Minibinder design against RlpA

The target was the probable endolytic peptidoglycan transglycosylase RlpA from Cytophagales.

Target sequence: MSYSAFFAGLTALLALSSPSGSESAPDDSFVGEASYYSARFEGKKTAFGEIFCNKHFTAAHRTFAYNTLLEVINLKNGKSVVVRVNDRGPWTKRRMIDISQAAARKLGLMSAGTGSVKVRVVGEDGTLFEKEKNALSAVFHAGMN

Starting binder sequence: ESEEEKVMKKLSKMEPVELLTLARELEQMTGGKLKSLPPKERKKAMRAMLNYAKEFIKELEEQ

In silico complex, binder last:
Amino acid sequence: MSYSAFFAGLTALLALSSPSGSESAPDDSFVGEASYYSARFEGKKTAFGEIFCNKHFTAAHRTFAYNTLLEVINLKNGKSVVVRVNDRGPWTKRRMIDISQAAARKLGLMSAGTGSVKVRVVGEDGTLFEKEKNALSAVFHAGMN
Amino acid sequence: ESEEEKVMKKLSKMEPVELLTLARELEQMTGGKLKSLPPKERKKAMRAMLNYAKEFIKELEEQ
């Protein structure tokens, strides 16, 4: 009984993210306060013209480009989620990032409402940086035997 | 169709950020040390990771 087909498949799916041509960014990380969108934003247009959906893993940030990929790490519990920037804001200096409710659920942020997070840039234009793909693939390669 | 094939079909339809989130969570389940486990422990961990992926998919479908 080997689960190697699952791990081989997962590795293949990671490799199907856009062809690399993009070098990895410097190790940029940022610490600040996060909160999540209320349900009232469901179906409204974001600053970039998307229809906001709380079920998707998305974020608002004041300055990151549209379709930047971020790993968000809850500093209190160590949980993380990967989100795509599809909106601007929040427009108060107290909060650095707002995330969808699905992302907040993965992050363990729903009961507290807000929390201190670390944010790492892990991709751009909707695609993961090559070094991030390689690191994850190496982990799942170990599951292939 | 095997259990693994059914799971992989659903994963192949996921948004990239959902797939990457799952991959990160699976890595964390063993602290990235899957290969260093004894063979029996490793098979048990790999089964748990497949089950985790199934629950992850279920959570997304139920939102």

All structures and binding outcomes here are computed predictions, with no experimental measurements behind them.

Trial 1. With aspartate in place of Glu25 in the binder's second helix, predicted affinity rose. The shorter acid kept the salt bridge to the target's Lys106. That lysine also gained contact with the binder's Thr21 and a hydrogen bond from its Tyr52, while losing a salt bridge to its Glu59. Aspartate may have held the lysine in a more favorable position. This design became the reference.

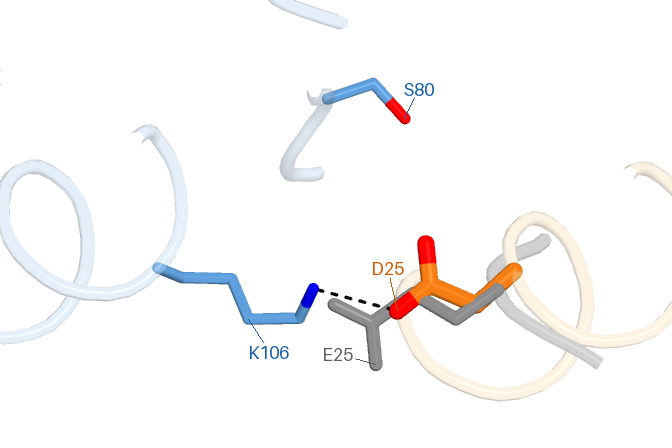
Aspartate in place of Glu25 near the target's Ser80 and Lys106, with the old side chain gray, the new one orange and target residues blue. Throughout, dashed lines are the polar contacts of just the one model drawn; some don't hold up in repeat predictions, and the text doesn't count them.

Trial 2. Phenylalanine in place of Val7, in the binder's first helix, left predicted affinity about level. Both side chains lay against the target's Phe6, so the larger ring found no new partner, and the binder's Glu4 stopped leaning on the target's Tyr3. Valine was retained.

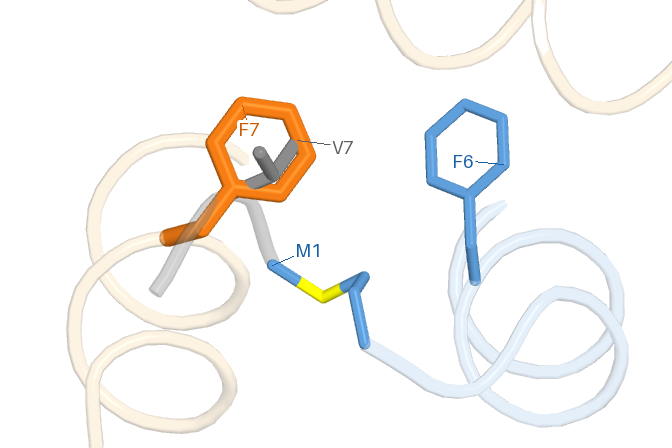
Phenylalanine in place of Val7, beside the target's Met1 and Phe6.

Trial 3. The binder took serine in place of Pro16, alanine in place of Glu27 and valine in place of Gln63, and predicted affinity fell sharply. At the start of the second helix, Ser16 only grazed the target's Ser17, where proline had rested. Ala27 kept the target's Val139 but no longer reached Leu136. The terminal Val63 added the target's Asn54 and Lys55 to its contact with Ala102. Thinner packing along the second helix may have mattered, but no edit was isolated, and none was kept.

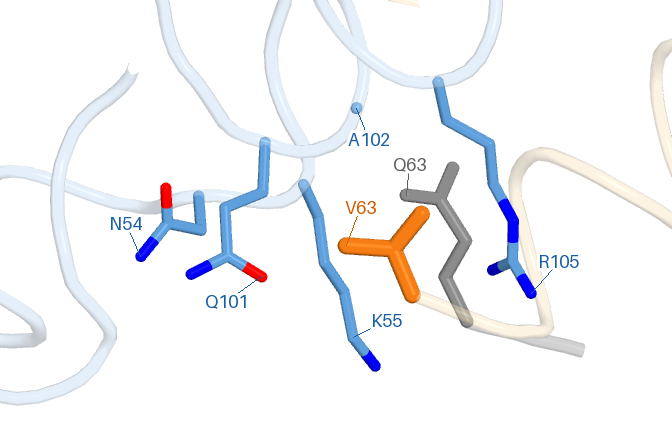
Valine in place of Gln63, with the target's Asn54, Lys55, Gln101, Ala102 and Arg105.

Trial 4. Aspartate in place of Glu18, in the binder's second helix, brought a large fall in predicted affinity. Glutamate had lain against Phe57 in a target loop, whereas the variant could not be placed reliably. Aspartate holds its charge closer to the backbone and favors helices less, either of which might have hurt, but the contacts did not establish a cause. The reference stood.

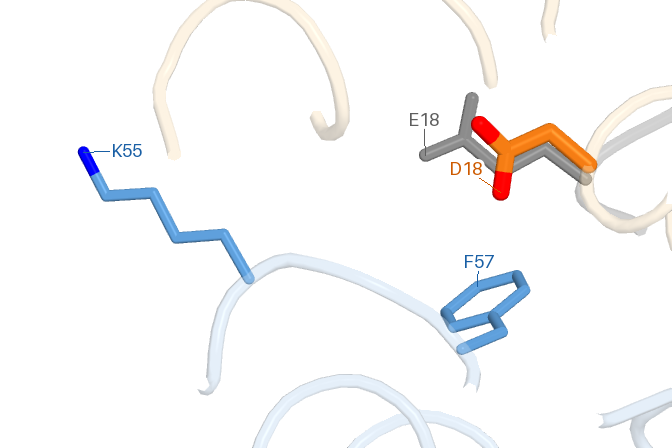
Aspartate in place of Glu18, near the target's Lys55 and Phe57.

Trial 5. This trial gave the binder glutamate in place of Leu26, arginine in place of Lys35 and glutamate in place of Gln63. Predicted affinity fell steeply. Glu63 formed a salt bridge with the target's Arg105 and a backbone hydrogen bond to Lys55, and Arg35 preserved a loop contact with the target's Ala142. Glu26, however, put a charge against the target's Phe140, where leucine had been. The cost of shedding water there plausibly outweighed the new bonds. All three edits were dropped.

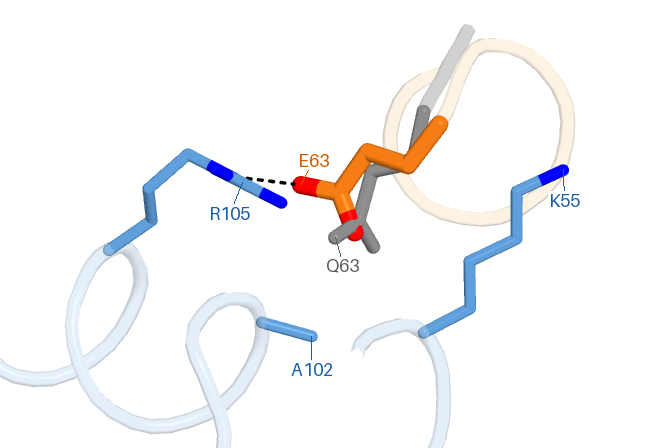
Glutamate in place of Gln63, with the target's Lys55, Ala102 and Arg105.

Trial 6. With isoleucine in place of Leu26, leucine in place of Phe56 and aspartate in place of Gln63 in the binder, predicted affinity again fell a long way. Ile26 touched the target's Phe6 as well as Phe140, and Asp63 paired with the target's Arg105. In the third helix, Leu56 scarcely reached the target's Lys106, which the aromatic ring had covered. That loss or the branching of isoleucine could have contributed, though the edits could not be separated. None was adopted.

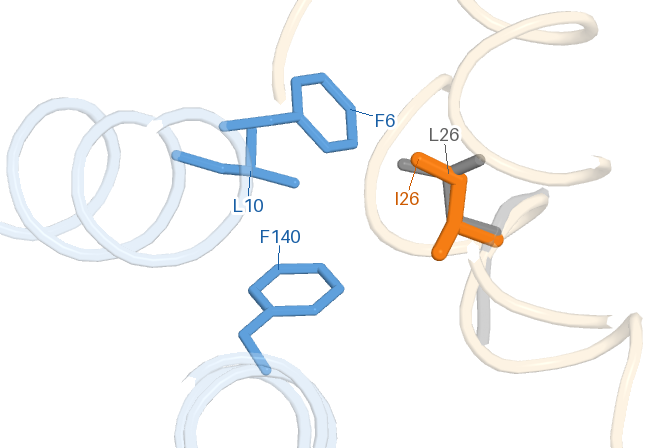
Isoleucine in place of Leu26, among the target's Phe6, Leu10 and Phe140.

Trial 7. Serine in place of Leu11, arginine in place of Lys35 and tryptophan in place of Tyr52 made the binder's predicted affinity fall heavily. No dependable binding arrangement emerged. Leu11 had only brushed the target's Phe6, Leu10 and Leu13, but may have supported the binder's own fold. Lys35 had touched the target's Ala142, and Tyr52 had bonded to the target's Lys106 through a hydroxyl that tryptophan lacks. The cause remained unresolved, and the reference was unchanged.

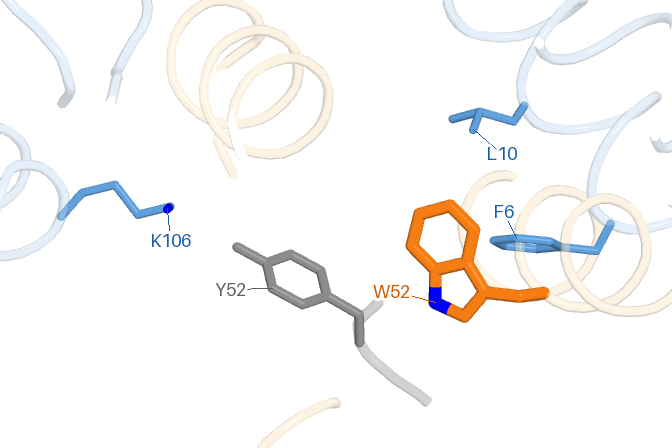
Tryptophan in place of Tyr52, with the variant overlaid on the reference pose and the target's Phe6, Leu10 and Lys106 drawn.

Trial 8. Lysine in place of Arg47, in the binder's third helix, made little difference to predicted affinity. Each long, positively charged side chain rested on the target's Tyr3, suggesting that this contact did not depend on arginine's particular head group. Arginine stayed.

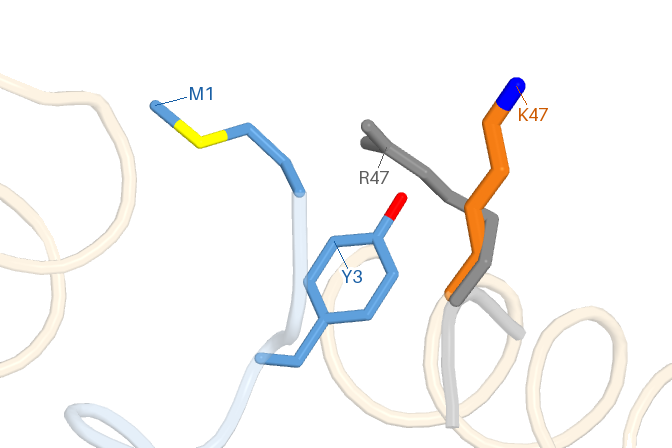
Lysine in place of Arg47, beside the target's Met1 and Tyr3.

Trial 9. When the binder had asparagine in place of Leu20, predicted affinity fell sharply. Leucine had extended from the second helix onto the target's Val82 and Leu128, and the variant's position on the target was uncertain. An amide is a poor match for such a greasy patch, so this single edit pointed to Leu20 as a hydrophobic anchor. Leucine was kept.

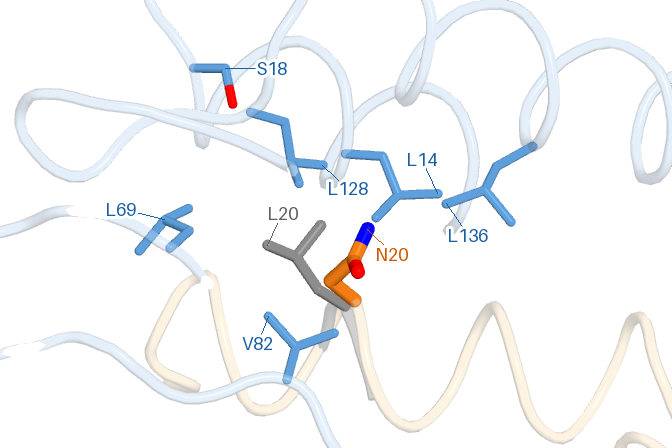
Asparagine in place of Leu20, with the target's Leu14, Ser18, Leu69, Val82, Leu128 and Leu136.

Trial 10. The binder edits were aspartate in place of Glu4, isoleucine in place of Val17 and arginine in place of Leu34. The fall in predicted affinity was large. Glu4 had hydrogen-bonded to the backbone of the target's Tyr3, Val17 had met the target's Phe57 and Val82 through Arg84, and Leu34 had touched the target's Ala142. A shorter reach, awkward branching or charge at a nonpolar site were all possible causes, with no trustworthy complex to distinguish them. The edits were discarded.

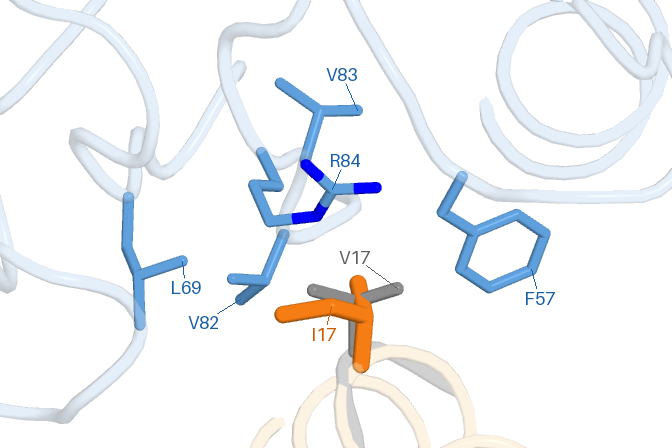
Isoleucine in place of Val17, with the target's Phe57, Leu69, Val82, Val83 and Arg84.

Trial 11. The binder received methionine in place of Arg24 and phenylalanine in place of Leu50, and predicted affinity rose. Arg24 had formed salt bridges with the target's Glu71 and Glu132 but sat near the like-charged Arg120. Met24 gave up those bridges, stayed against the target's Glu71 and Leu136, and reached Val82 and Val122. In the third helix, Phe50 met the target's Tyr3 and Phe6 as leucine had, now with a ring. Better nonpolar packing probably explained the rise, although the credit could not be divided. This design became the reference.

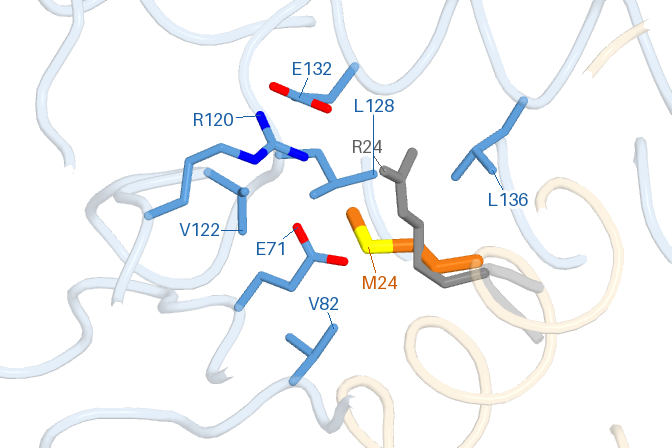
Methionine in place of Arg24, with the target's Glu71, Val82, Arg120, Val122, Leu128, Glu132 and Leu136.

Trial 12. With aspartate in place of Ala23 and isoleucine in place of Leu26, both in the binder's second helix, predicted affinity fell far below the reference. Alanine had nestled against the target's Leu136 and Phe140, while aspartate brought a charge between Leu14 and Leu136. Ile26 shifted from the target's Phe140 to Phe7, so neither position still touched Phe140. The binder's Glu4 also lost its hydrogen bonds to the target backbone. Burying an acid was a likely but unisolated cause, and neither edit was kept.

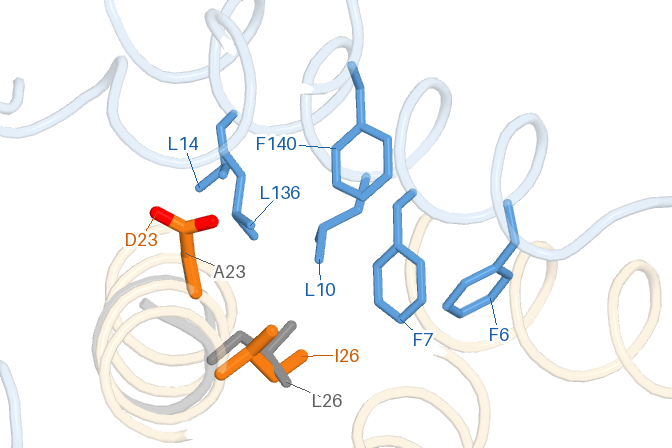
Aspartate in place of Ala23 and isoleucine in place of Leu26, with the target's Phe6, Phe7, Leu10, Leu14, Leu136 and Phe140.

Trial 13. Lysine in place of the binder's Phe50 caused predicted affinity to fall. Lysine still reached the target's Tyr3 but lost Phe6, and the binder's Glu4 let go of the target's Met1 and Tyr3. This aromatic corner seemed better served by a hydrophobic side chain, so phenylalanine remained.

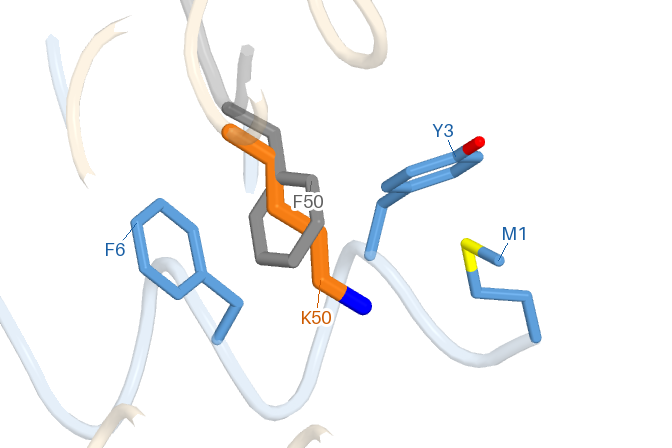
Lysine in place of Phe50, with the target's Met1, Tyr3 and Phe6.

Trial 14. Alanine in place of Val17 and arginine in place of Glu27, in the binder's second helix, held predicted affinity roughly steady. Ala17 kept the target's Phe57 and Val82 and added Val83. Arg27 still lay along the target's Leu136 and Val139, though near the positive Arg120. The binder's Glu18 gained hydrogen bonds to the target's His56 and the Phe57 backbone. Either both positions were tolerant or gains offset losses. The reference stood.

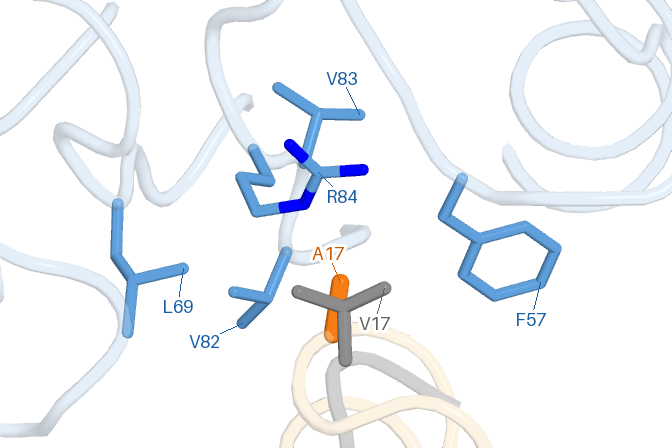
Alanine in place of Val17, with the target's Phe57, Leu69, Val82, Val83 and Arg84.

Trial 15. With glycine in place of Thr21, leucine in place of Asp25 and isoleucine in place of Arg47, the binder's predicted affinity fell steeply. Its placement became unreliable. Thr21 had hydrogen-bonded to the backbone of the target's Val82 and touched Phe57, Val81 and Lys106. Glycine offers no side chain for this and tends to loosen helices, while leucine cannot replace the Asp25 salt bridge to the target's Lys106. Those losses seemed likelier causes than altering the contact between position 47 and the target's Tyr3. No edit was carried forward.

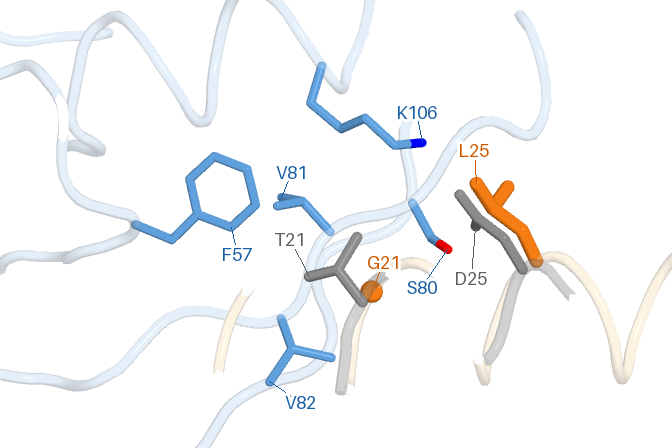
Glycine in place of Thr21 and leucine in place of Asp25, with the variant overlaid on the reference pose and the target's Phe57, Ser80, Val81, Val82 and Lys106 drawn.

Trial 16. Glutamate in place of Val17, serine in place of Glu18 and lysine in place of Gln28, all in the binder's second helix, produced a rise in predicted affinity. Glu17 traded contacts with the target's Phe57 and Val82 for a salt bridge to Arg84. Ser18 kept the contact with the target's Phe57, so short length alone was unlikely to explain the aspartate result in trial 4. Where Gln28 had only skimmed the target's Ser80, Lys28 hydrogen-bonded to it and paired with Glu71. Matching charges at both ends of the helix probably helped, and the edits together became the reference.

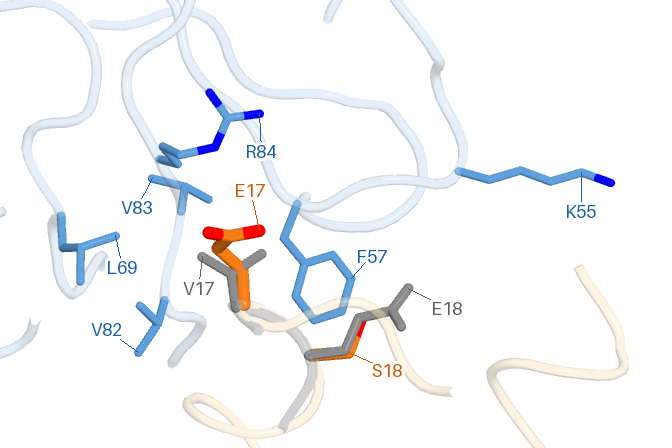
Glutamate in place of Val17 and serine in place of Glu18, with the target's Lys55, Phe57, Leu69, Val82, Val83 and Arg84.

Trial 17. The binder carried glutamate in place of Leu11 and tyrosine in place of Arg47, and predicted affinity fell markedly. No convincing complex was obtained. Arg47 had touched the target's Tyr3, and Leu11 had made only glancing contact with the target's Phe6, Leu10 and Leu13. As in trial 7, a polar residue at position 11 may have disturbed the fold or its nonpolar surroundings, but neither trial tested that alone. Both edits were dropped.

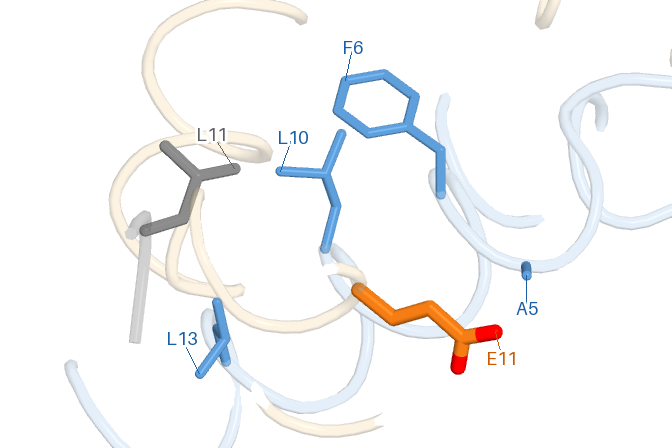
Glutamate in place of Leu11, with the variant overlaid on the reference pose and the target's Ala5, Phe6, Leu10 and Leu13 drawn.

Trial 18. Glutamate in place of Met24 and glutamine in place of Phe50 led to a large fall in the binder's predicted affinity. Glu24 lost methionine's packing with the target's Val82, Val122 and Leu136 and set a negative charge near Glu71. Gln50 still touched the target's Tyr3 and Phe6, but the binder's Glu4 and Val7 lost contacts there. Repulsion and poorer nonpolar packing may both have contributed. The reference was retained.

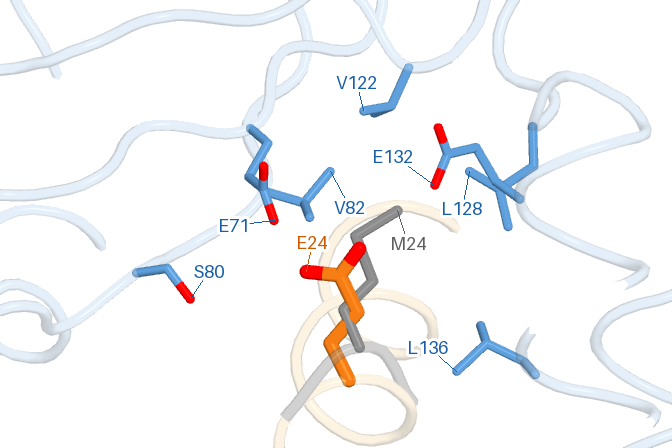
Glutamate in place of Met24, with the target's Glu71, Ser80, Val82, Val122, Leu128, Glu132 and Leu136.

Trial 19. With histidine in place of the binder's Arg47, predicted affinity was essentially unchanged. Histidine stayed against the target's Tyr3 and added a hydrogen bond, which perhaps only replaced one that water would otherwise supply. Arginine was kept.

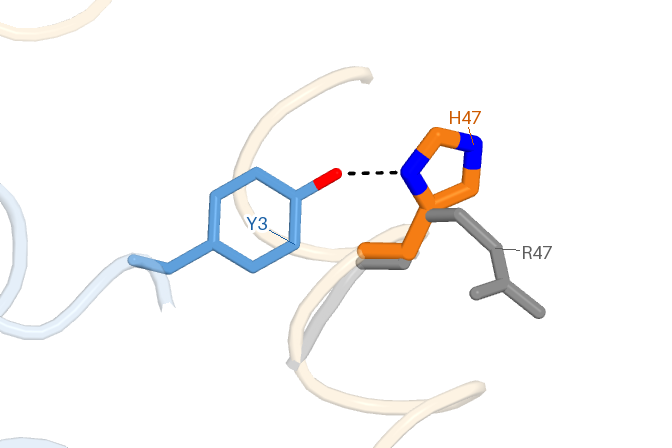
Histidine in place of Arg47, beside the target's Tyr3.

The best design was the reference from trial 16, with a confidently modelled interface and predicted affinity far above the start. It carried Glu17, Ser18, Met24, Asp25, Lys28 and Phe50 as its edits.

Final binder sequence: ESEEEKVMKKLSKMEPESLLTLAMDLEKMTGGKLKSLPPKERKKAMRAMFNYAKEFIKELEEQ

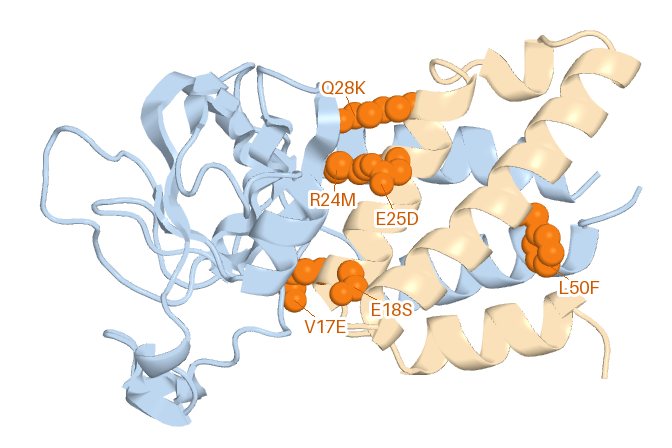
The whole final complex, with the target pale blue, the binder pale orange and side chains that differ from the start as orange spheres.

The predictions favored a second helix with a nonpolar center: binder Leu20 against the target's Val82 and Leu128, Met24 reaching Val82, Val122 and Leu136, and a small Ala23 and Leu26 against Phe140. Around it, they favored matched polar partners, with binder Glu17 facing the target's Arg84, Asp25 facing Lys106, Lys28 facing Glu71 and Ser80, and Thr21 bonded to the Val82 backbone. The target's Tyr3 and Phe6 suited a hydrophobic residue at binder position 50, phenylalanine in the best design. Extra bulk at position 7, or lysine or histidine at 47, added no predicted affinity.

The clearest edits to avoid, each tested alone in these predictions, were asparagine at binder position 20, aspartate at 18 and lysine at 50. Evidence from combined edits also argued against acids at 23, 24 and 26, polar residues at 11, and removing Thr21 and Asp25 together. A salt bridge from the binder's last residue did not rescue either design that gained it.